Engineer: The target is a PEP-utilising enzyme mobile domain-containing protein from the Terrabacteria group, possibly just one domain of it. Target sequence: MGCALSADIKGFAGAAGVVTGRVRVIFSADNAEELQPGEILCAPATNIGWTVIFPRAAAIITDIGAPLSHAAIVAREFGIPAVVGCGNATTVLKTGDLVAVDGAKGTVTLIEEKTSP
The binder is a nanobody, a single antibody domain that binds mainly through three loops, CDR1 to CDR3. Starting binder sequence: QVKLEESGGGLVQAGGSLRLSCAASERTVIKYNWAWFRQAPGAEREFVAVILGIGDLTYYADSVKGRFTISRDNAKVTVYLQMNNLKREDTAVYFCAVLRLFGNLQRENSYDYWGQGTQVTVSS

Co-folded model of the target and the binder:
């Protein structure tokens, strides 16, 4: 494949800020403790059961949510960027992916790592 | 070990343009995220712009968006900040900084290496 595509995942602006980091995809609150400090959380949704791990997250990405959702409100309180309501973030992103999260614009950009010329 | 050297600062009239340069002593930092910050007298250092080492994505502070452009010349191991339509509030010492891969791009505490700064003064 010779086509290099920049894939942006779009959602709603949840909490402003721009962060780069590695994604961890977590589907259930029961597994939330798998998030390592400094990783970017990608989950279908969050609620009160997830709040304990928000301080570990460099950013939050959710499939379901709105600008006033639990994830967005809590992320703003902790001062971490968030993009919510992406729809398919948990299926497009994989744990270990390097991304740039722009919480003010509501975008997540997958960064393809390659050797510089 | 890594040295960053800013240049291109000076005195300019409001509405004018200026281009800052930040050259690195080692090619190994080409892949880093390169940012400009600025600090007015008595103020905290604030984010201006960043260009990512991978993918060449750029991000700007709202106060400079549309007026400033960050770019990189890999051959010269140099990052530029083109500043157009300068305003008195743009007066500050401008600092170049680099961050390897991970972190909050808009926070000064994320950055690993810093230049000495170059003064930009915008007069009436």
């Amino acid at each position: 494949m010779g086509c290099a595509l920049s894939a942006d995942i779009k959602g709603f602006a949840g909490a402003a800020g721009v962060v780069t980091g590695r994604v961890r995809v977590i589907f259930s609150a029961d597994n939330a403790e798998e998030l390592q400090p400094g990783e970017i959380l990608c989950a279908p949704a969050t609620n009160i059961g997830w709040t304990v791990i928000f301080p570990r997250a460099a950013a939050i990405i959710t499939d379901i949510g709105a600008p006033l959702s639990h994830a967005a409100i809590v992320a703003r309180e902790f001062g971490i960027p968030a993009v919510v309501g992406c729809g398919n973030a948990t299926t497009v992103l994989k744990t270990g992916d390097l991304v740039a999260v722009d919480g003010a614009k509501g975008t997540v950009t997958l960064i393809e790592e390659k050797t510089s010329p | 070990q890594v040295k960053l050297e800013e240049s291109g600062g000076g005195l300019v009239q409001a509405g004018g343009s200026l281009r800052l340069s930040c050259a690195a002593s080692e090619r190994t930092v080409i892949k880093y995220n390169w940012a400009w910050f600025r600090q007015a007298p008595g103020a905290e250092r604030e984010f201006v712009a960043v260009i990512l080492g991978i993918g060449d994505l750029t991000y700007y502070a709202d106060s400079v968006k549309g007026r400033f452009t960050i770019s990189r010349d890999n051959a010269k191991v140099t990052v530029y900040l083109q500043m157009n339509n300068l305003k008195r509030e743009d007066t500050a010492v401008y600092f170049c900084a680099v961050l390897r891969l991970f972190g909050n791009l808009q926070r000064e505490n994320s950055y690993d290496y810093w230049g000495q700064g170059t003064q930009v003064t915008v007069s009436s």
Where does it sit on the target?

Analyst: Mostly along the target's strand V18 to R22, with L98, D102 and T109 on neighbouring strands and G79, K105, I111 and E113 in loops. The binder's CDR3 lines the strand: G103 and L105 pair with T20 and V18, backbone to backbone, while F102 covers G21, R22 and L98. N104 touches V19, Q106 touches V18, and R107 hydrogen-bonds to the backbone of G79. From CDR2, L52 meets T20, I54 meets I111 and E113, L57 meets T109, and Y59 meets V18 and D102. One blemish is the binder's K65, close to the target's K105, two positive charges together. Numbers simply count along each chain, not by an antibody scheme. Structures and binding changes alike come from a computational model that scores predicted interfaces; nothing here is measured.

Engineer: How does K to R at position 31 with F to V at position 102 look for binding?

Analyst: K31, in CDR1, only grazes the target's T115, while F102 lies over G21, R22 and L98. Promising: predicted binding improves by a large margin, and this mutant becomes the parent. V102 now touches T20 and G21, and its neighbour L101 picks up L98. R31 has no steady contact. Perhaps the smaller V102 lets the loop sit closer, but the two changes came together.

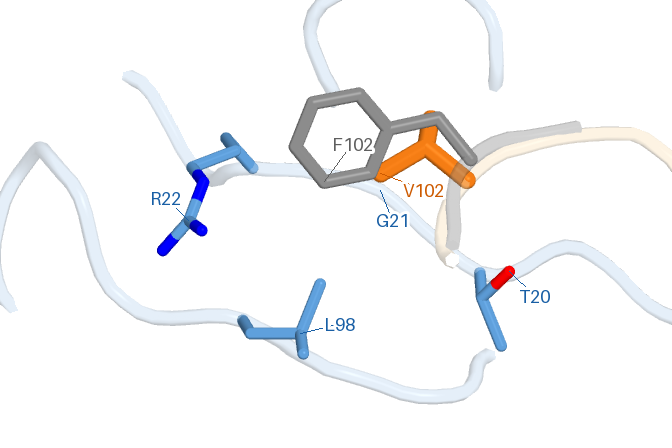
Close-up of F to V at position 102, old side chain gray and new one orange, with the target's T20, G21, R22 and L98 in blue. In every panel, a dashed line is a polar contact in that particular model; the text counts only contacts that most of the models share.

Engineer: My supervisor wants this checked: is the mutant with I to V at 54, G to A at 55, N to E at 104 and Q to V at 106 a better binder than the parent?

Analyst: In the parent, I54 rests on I111, N104 on V19 and Q106 on V18; G55 has no steady contact. No, it's predicted to be a much poorer binder, so the parent stays. The model can't place this mutant reliably, so its new contacts can't be read. A charged E104 against greasy V19 is one plausible problem, but four changes share the blame.

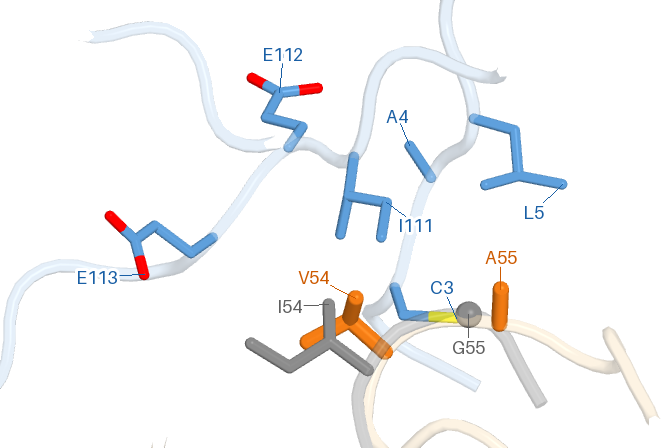
Close-up of I to V at position 54 and G to A at position 55, with the target's I111, E112 and E113 among the residues drawn.

Engineer: Is R to T at 31, N to S at 33, Y to L at 59 and L to F at 105 an upgrade over the parent?

Analyst: R31 has no steady contact and N33 just brushes T20. Y59 packs against V18 and D102, and L105 pairs with V18's backbone while its side chain covers V18 and T20. No, it's a downgrade, and a large one by prediction; the parent is kept. The predicted complex is too uncertain to interpret. Losing the aromatic ring at 59 may contribute, though nothing here isolates it.

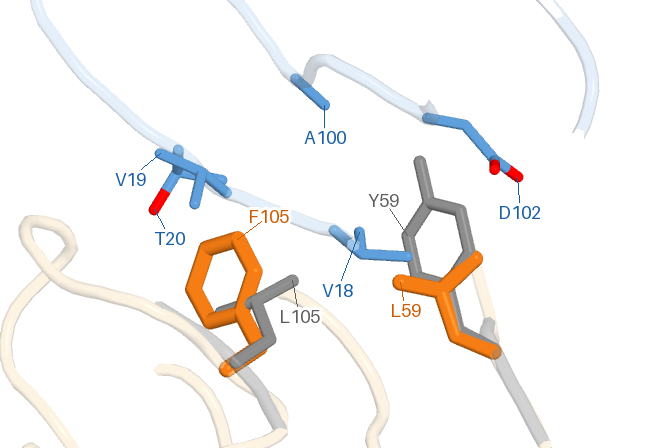
Close-up of L to F at position 105 and Y to L at position 59, laid onto the earlier design's pose, with the target's V18, V19, T20, A100 and D102.

Engineer: What does the mutant with N to H at 33, G to Y at 55, Y to M at 59 and Q to V at 106 do to binding?

Analyst: The old contacts are N33's light touch on T20, Y59 on V18 and D102, and Q106 on V18; G55 makes none that lasts. It weakens predicted binding severely, and the parent is unchanged. Again no trustworthy arrangement emerges. Position 59 loses its aromatic ring here too, a possible factor among four.

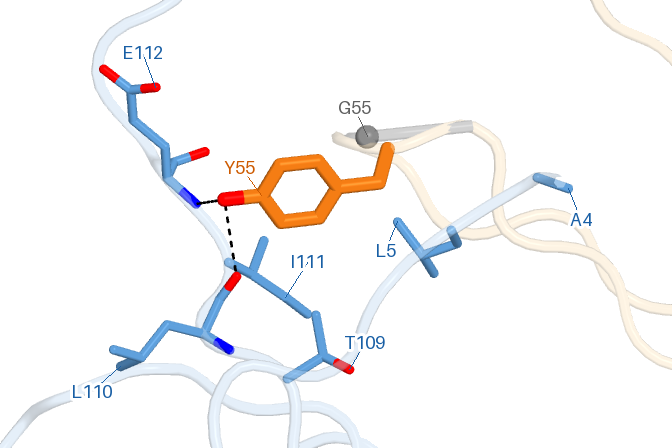
Close-up of G to Y at position 55, with the target's T109, I111 and E112 among the residues drawn.

Engineer: Is binding to the target diminished in the Y to W mutant at position 59?

Analyst: Y59, at the end of CDR2, packs on V18 and D102. No; it is predicted to be enhanced, a plain gain, and W59 joins the parent. W59 covers V18 and A100 and hydrogen-bonds to D102. Elsewhere, R31 gains a hydrogen bond to the backbone of E113, and L52 reaches I111. This is a single change, so the credit is clear: tryptophan likely helps by offering a larger greasy surface while still having a polar group for D102.

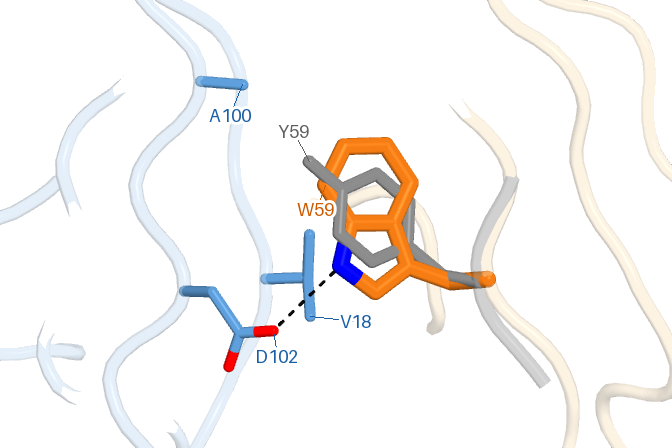
Close-up of Y to W at position 59, with the target's V18, A100 and D102.

Engineer: What happens to affinity for the target when I to V at position 54 and L to I at position 105 are introduced?

Analyst: I54 sits on I111 and E113; L105 pairs with V18 and covers V18 and T20. Predicted affinity falls steeply, and the parent stands. V54 keeps its old contacts and adds L98. I105 keeps the V18 pairing but loses T20. R31's bond to E113 goes, as does a backbone hydrogen bond from G103 to T20. The drop may reflect those losses, but the two changes can't be separated.

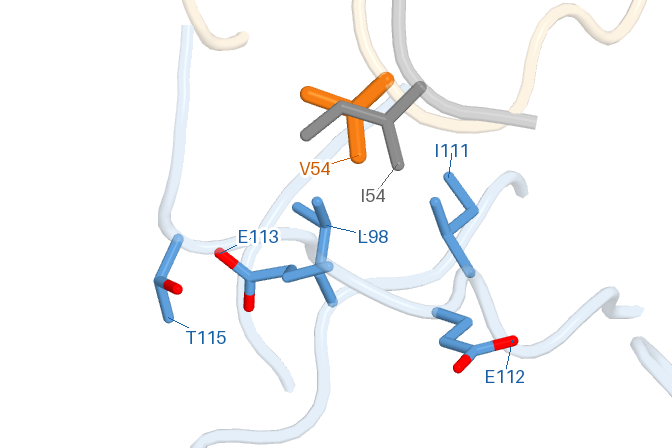
Close-up of I to V at position 54, with the target's L98, I111, E112, E113 and T115.

Engineer: How does N to H at 33, L to Y at 52, I to N at 54 and N to L at 104 look for binding?

Analyst: In the current parent, N33 hydrogen-bonds to T20, L52 packs on T20 and I111, I54 on I111 and E113, and N104 on V19. Poor; predicted binding deteriorates greatly, and the parent holds. With no dependable placement, the new contacts are unknown. Polar N54 beside greasy I111 is one suspect of four.

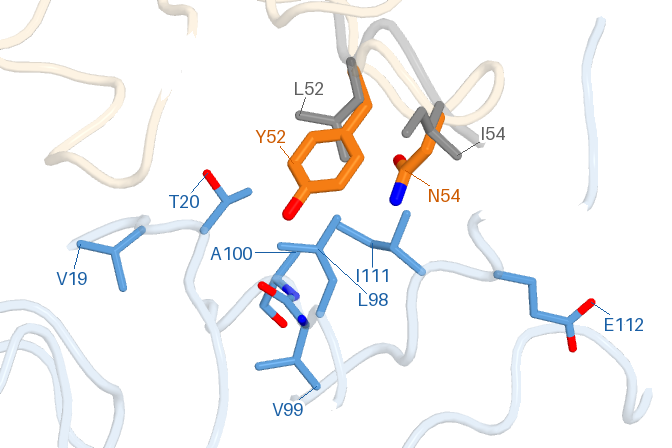
Close-up of L to Y at position 52 and I to N at position 54, laid onto the earlier design's pose, with the target's T20, L98, I111 and E112 among the residues drawn.

Engineer: My supervisor wants this one checked too: is the mutant with only I to N at position 54 a better binder than the parent?

Analyst: The side chain being replaced rests on I111 and E113. No, it's predicted to be a poorer binder, by a plain margin, so I54 stays. N54 still touches I111, shifts to E112 and hydrogen-bonds to that residue's backbone, while R31 loses its bond to E113. The new hydrogen bond evidently doesn't compensate, probably because asparagine is a poor greasy partner for I111.

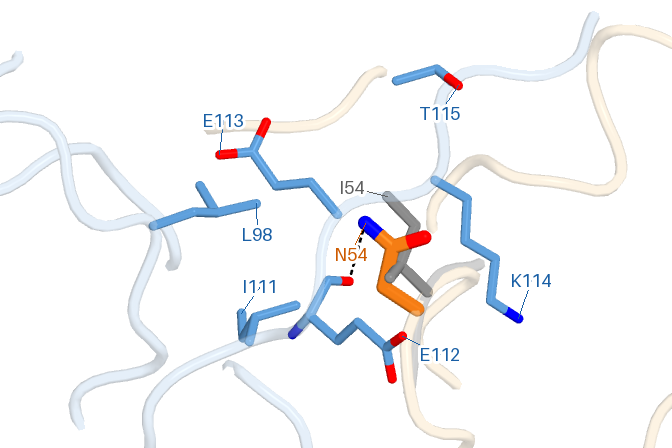
Close-up of I to N at position 54, with the target's L98, I111, E112, E113, K114 and T115.

Engineer: Is R to K at position 31 with N to P at position 104 an upgrade over the parent?

Analyst: R31 hydrogen-bonds to the backbone of E113, and N104 packs on V19. No, it's a large predicted downgrade; neither change is kept. K31 merely skims K114, while P104 still packs on V19. Proline's rigidity may disturb the loop, but the contacts don't settle which change does the harm.

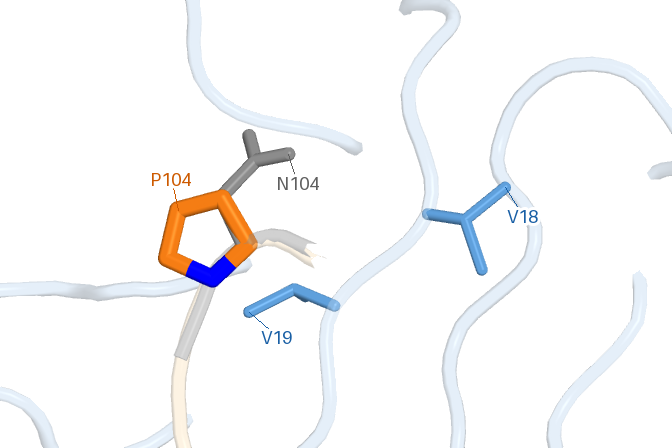
Close-up of N to P at position 104, with the target's V18 and V19.

Engineer: What does G to F at position 53 with G to M at position 103 do to binding?

Analyst: G53 makes no steady contact, whereas G103 hydrogen-bonds to T20 through its backbone. It weakens predicted binding drastically, and the parent remains. The model offers no pose worth reading. Both changes put a bulky side chain where there was none, so crowding is a fair guess at either site.

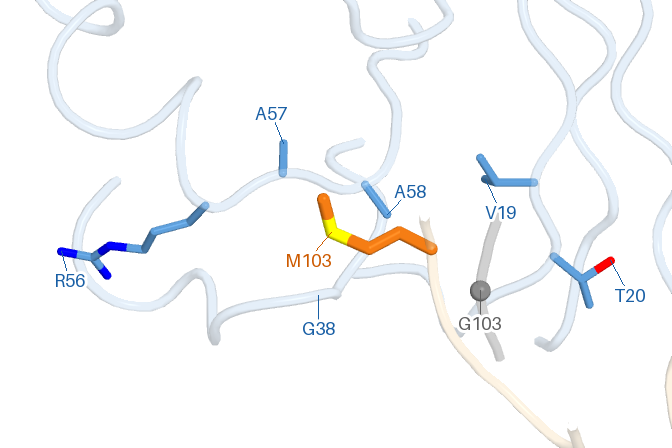
Close-up of G to M at position 103, with the target's V19, T20, G38 and R56 among the residues drawn.

Engineer: Is binding diminished in the mutant with R to L at 31, G to Q at 53, V to Y at 102 and L to H at 105?

Analyst: Three of these positions have contacts to lose: R31 with E113's backbone, V102 with T20 and G21, and L105 with V18 and T20. G53 has none. Yes, diminished, and by a lot in the prediction; the parent is retained. The interface can't be modelled with confidence. Polar H105 suits greasy V18 less well than leucine, but that is one possibility among four changes.

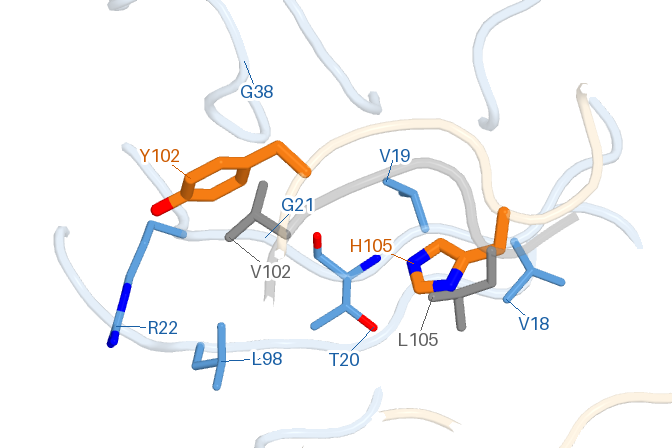
Close-up of L to H at position 105 and V to Y at position 102, with the target's V18, T20, G21 and L98 among the residues drawn.

Engineer: What happens to affinity when R to K at 31, I to F at 54, D to G at 56 and R to N at 100 go in together?

Analyst: R31 bonds to E113's backbone and I54 covers I111 and E113; D56 and R100 have no steady contact. Predicted affinity rises, a plain gain, and all four changes enter the parent. F54 keeps I111 and E113 and adds K114. K31 loses the E113 bond, and G56 and N100 touch nothing steadily. The larger, greasy F54 is the likeliest contributor, though no mutant tests it alone.

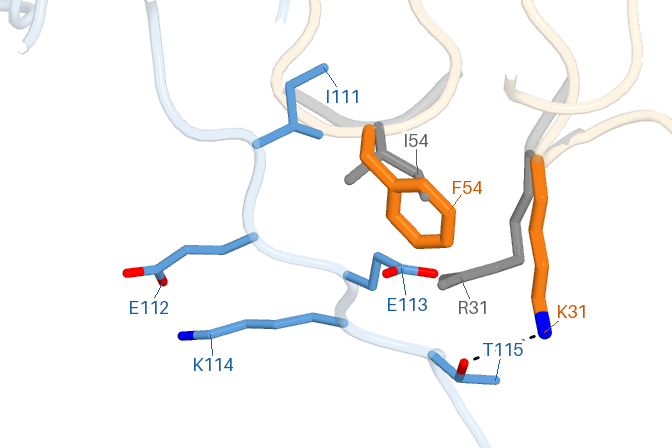
Close-up of I to F at position 54 and R to K at position 31, with the target's I111, E112, E113, K114 and T115.

Engineer: How does V to A at position 102 with R to F at position 107 look for binding?

Analyst: V102 packs on G21, and R107 hydrogen-bonds to the backbone of G79. Poor; predicted binding deteriorates sharply, and the parent keeps both residues. A102 only brushes T20 and G21, and F107 finds no steady partner. Phenylalanine can't replace arginine's side-chain hydrogen bond, which may matter, but the shares are unknown.

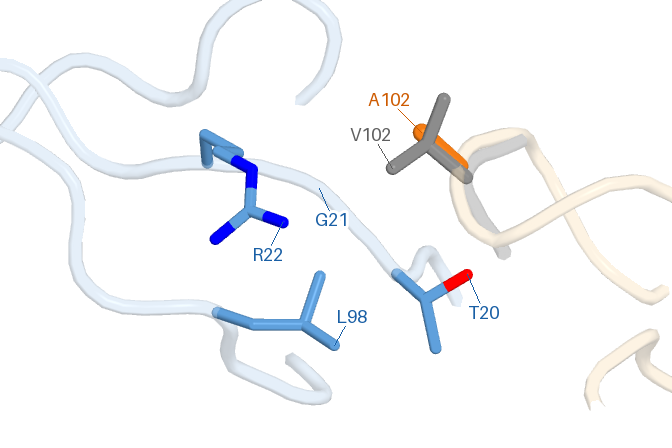
Close-up of V to A at position 102, with the target's T20, G21, R22 and L98.

Engineer: Another for my supervisor: is the mutant with G to I at position 103 a better binder than the parent?

Analyst: G103 has no side chain and hydrogen-bonds to T20 through its backbone. No, it's predicted to be a far poorer binder, so glycine stays. The pose becomes unreliable. As the only change, it carries the blame, and the likely reason is bulk where the loop runs close to the strand.

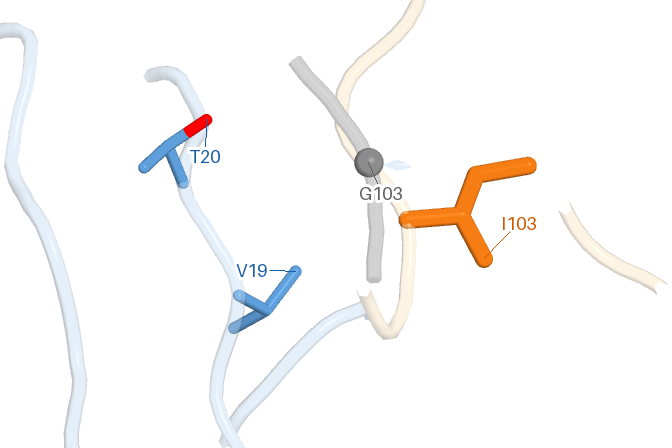
Close-up of G to I at position 103, with the target's V19 and T20.

Engineer: Is L to I at position 52 with L to T at position 101 an upgrade?

Analyst: L52 packs on T20 and I111, while L101 hydrogen-bonds to T20 through its backbone. No, it's a downgrade, a plain one by prediction, and the parent survives. I52 keeps I111 but loses T20. T101 keeps its backbone bond and gains L98. The lost T20 contact may explain the drop, though the pair isn't separated.

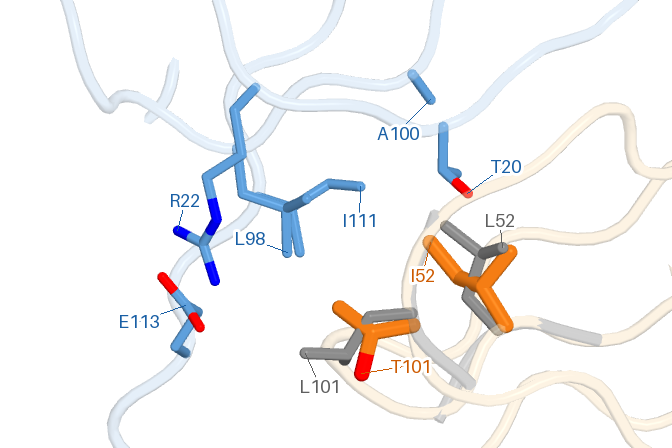
Close-up of L to T at position 101 and L to I at position 52, with the target's T20, L98, A100 and I111 among the residues drawn.

Engineer: Which design ends up best?

Analyst: The mutant with F54, G56 and N100, built on W59 and V102. Position 31 is back to its original lysine. It is predicted to bind far better than the start. Final binder sequence: QVKLEESGGGLVQAGGSLRLSCAASERTVIKYNWAWFRQAPGAEREFVAVILGFGGLTWYADSVKGRFTISRDNAKVTVYLQMNNLKREDTAVYFCAVLNLVGNLQRENSYDYWGQGTQVTVSS

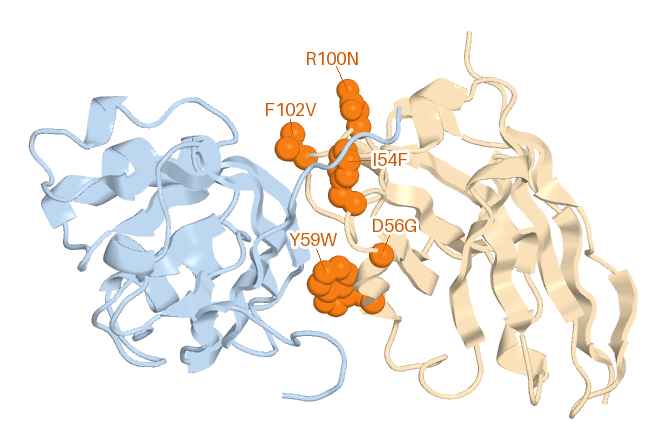
The whole final complex, target pale blue and binder pale orange, with side chains that differ from the start as orange spheres.

Engineer: So what does this target want from a binder?

Analyst: The predictions favor a CDR3 that pairs with the strand around V18 and T20. Keep G103 bare: isoleucine alone ruins the prediction, and methionine fails in a pair. Keep L105 too, since phenylalanine, isoleucine and histidine all appear only in failed combinations. At 102, a mid-sized greasy valine looks best; phenylalanine gave way to it, and tyrosine and alanine sit in losing sets.

In CDR2, position 59 wants tryptophan, the clearest single gain. Position 54 wants a large greasy side chain against I111: asparagine alone hurts, valine fails in company, and phenylalanine arrives with a gain it shares. Leucine at 52 is worth keeping, with less certainty.

N104, Q106 and R107 also merit caution, as every replacement tried sits in a losing combination. Position 31 seems more forgiving, since lysine returns in the best design. Avoid adding positive charge near K105, where K65 already sits awkwardly; that last point is general chemistry, as no mutant tests it.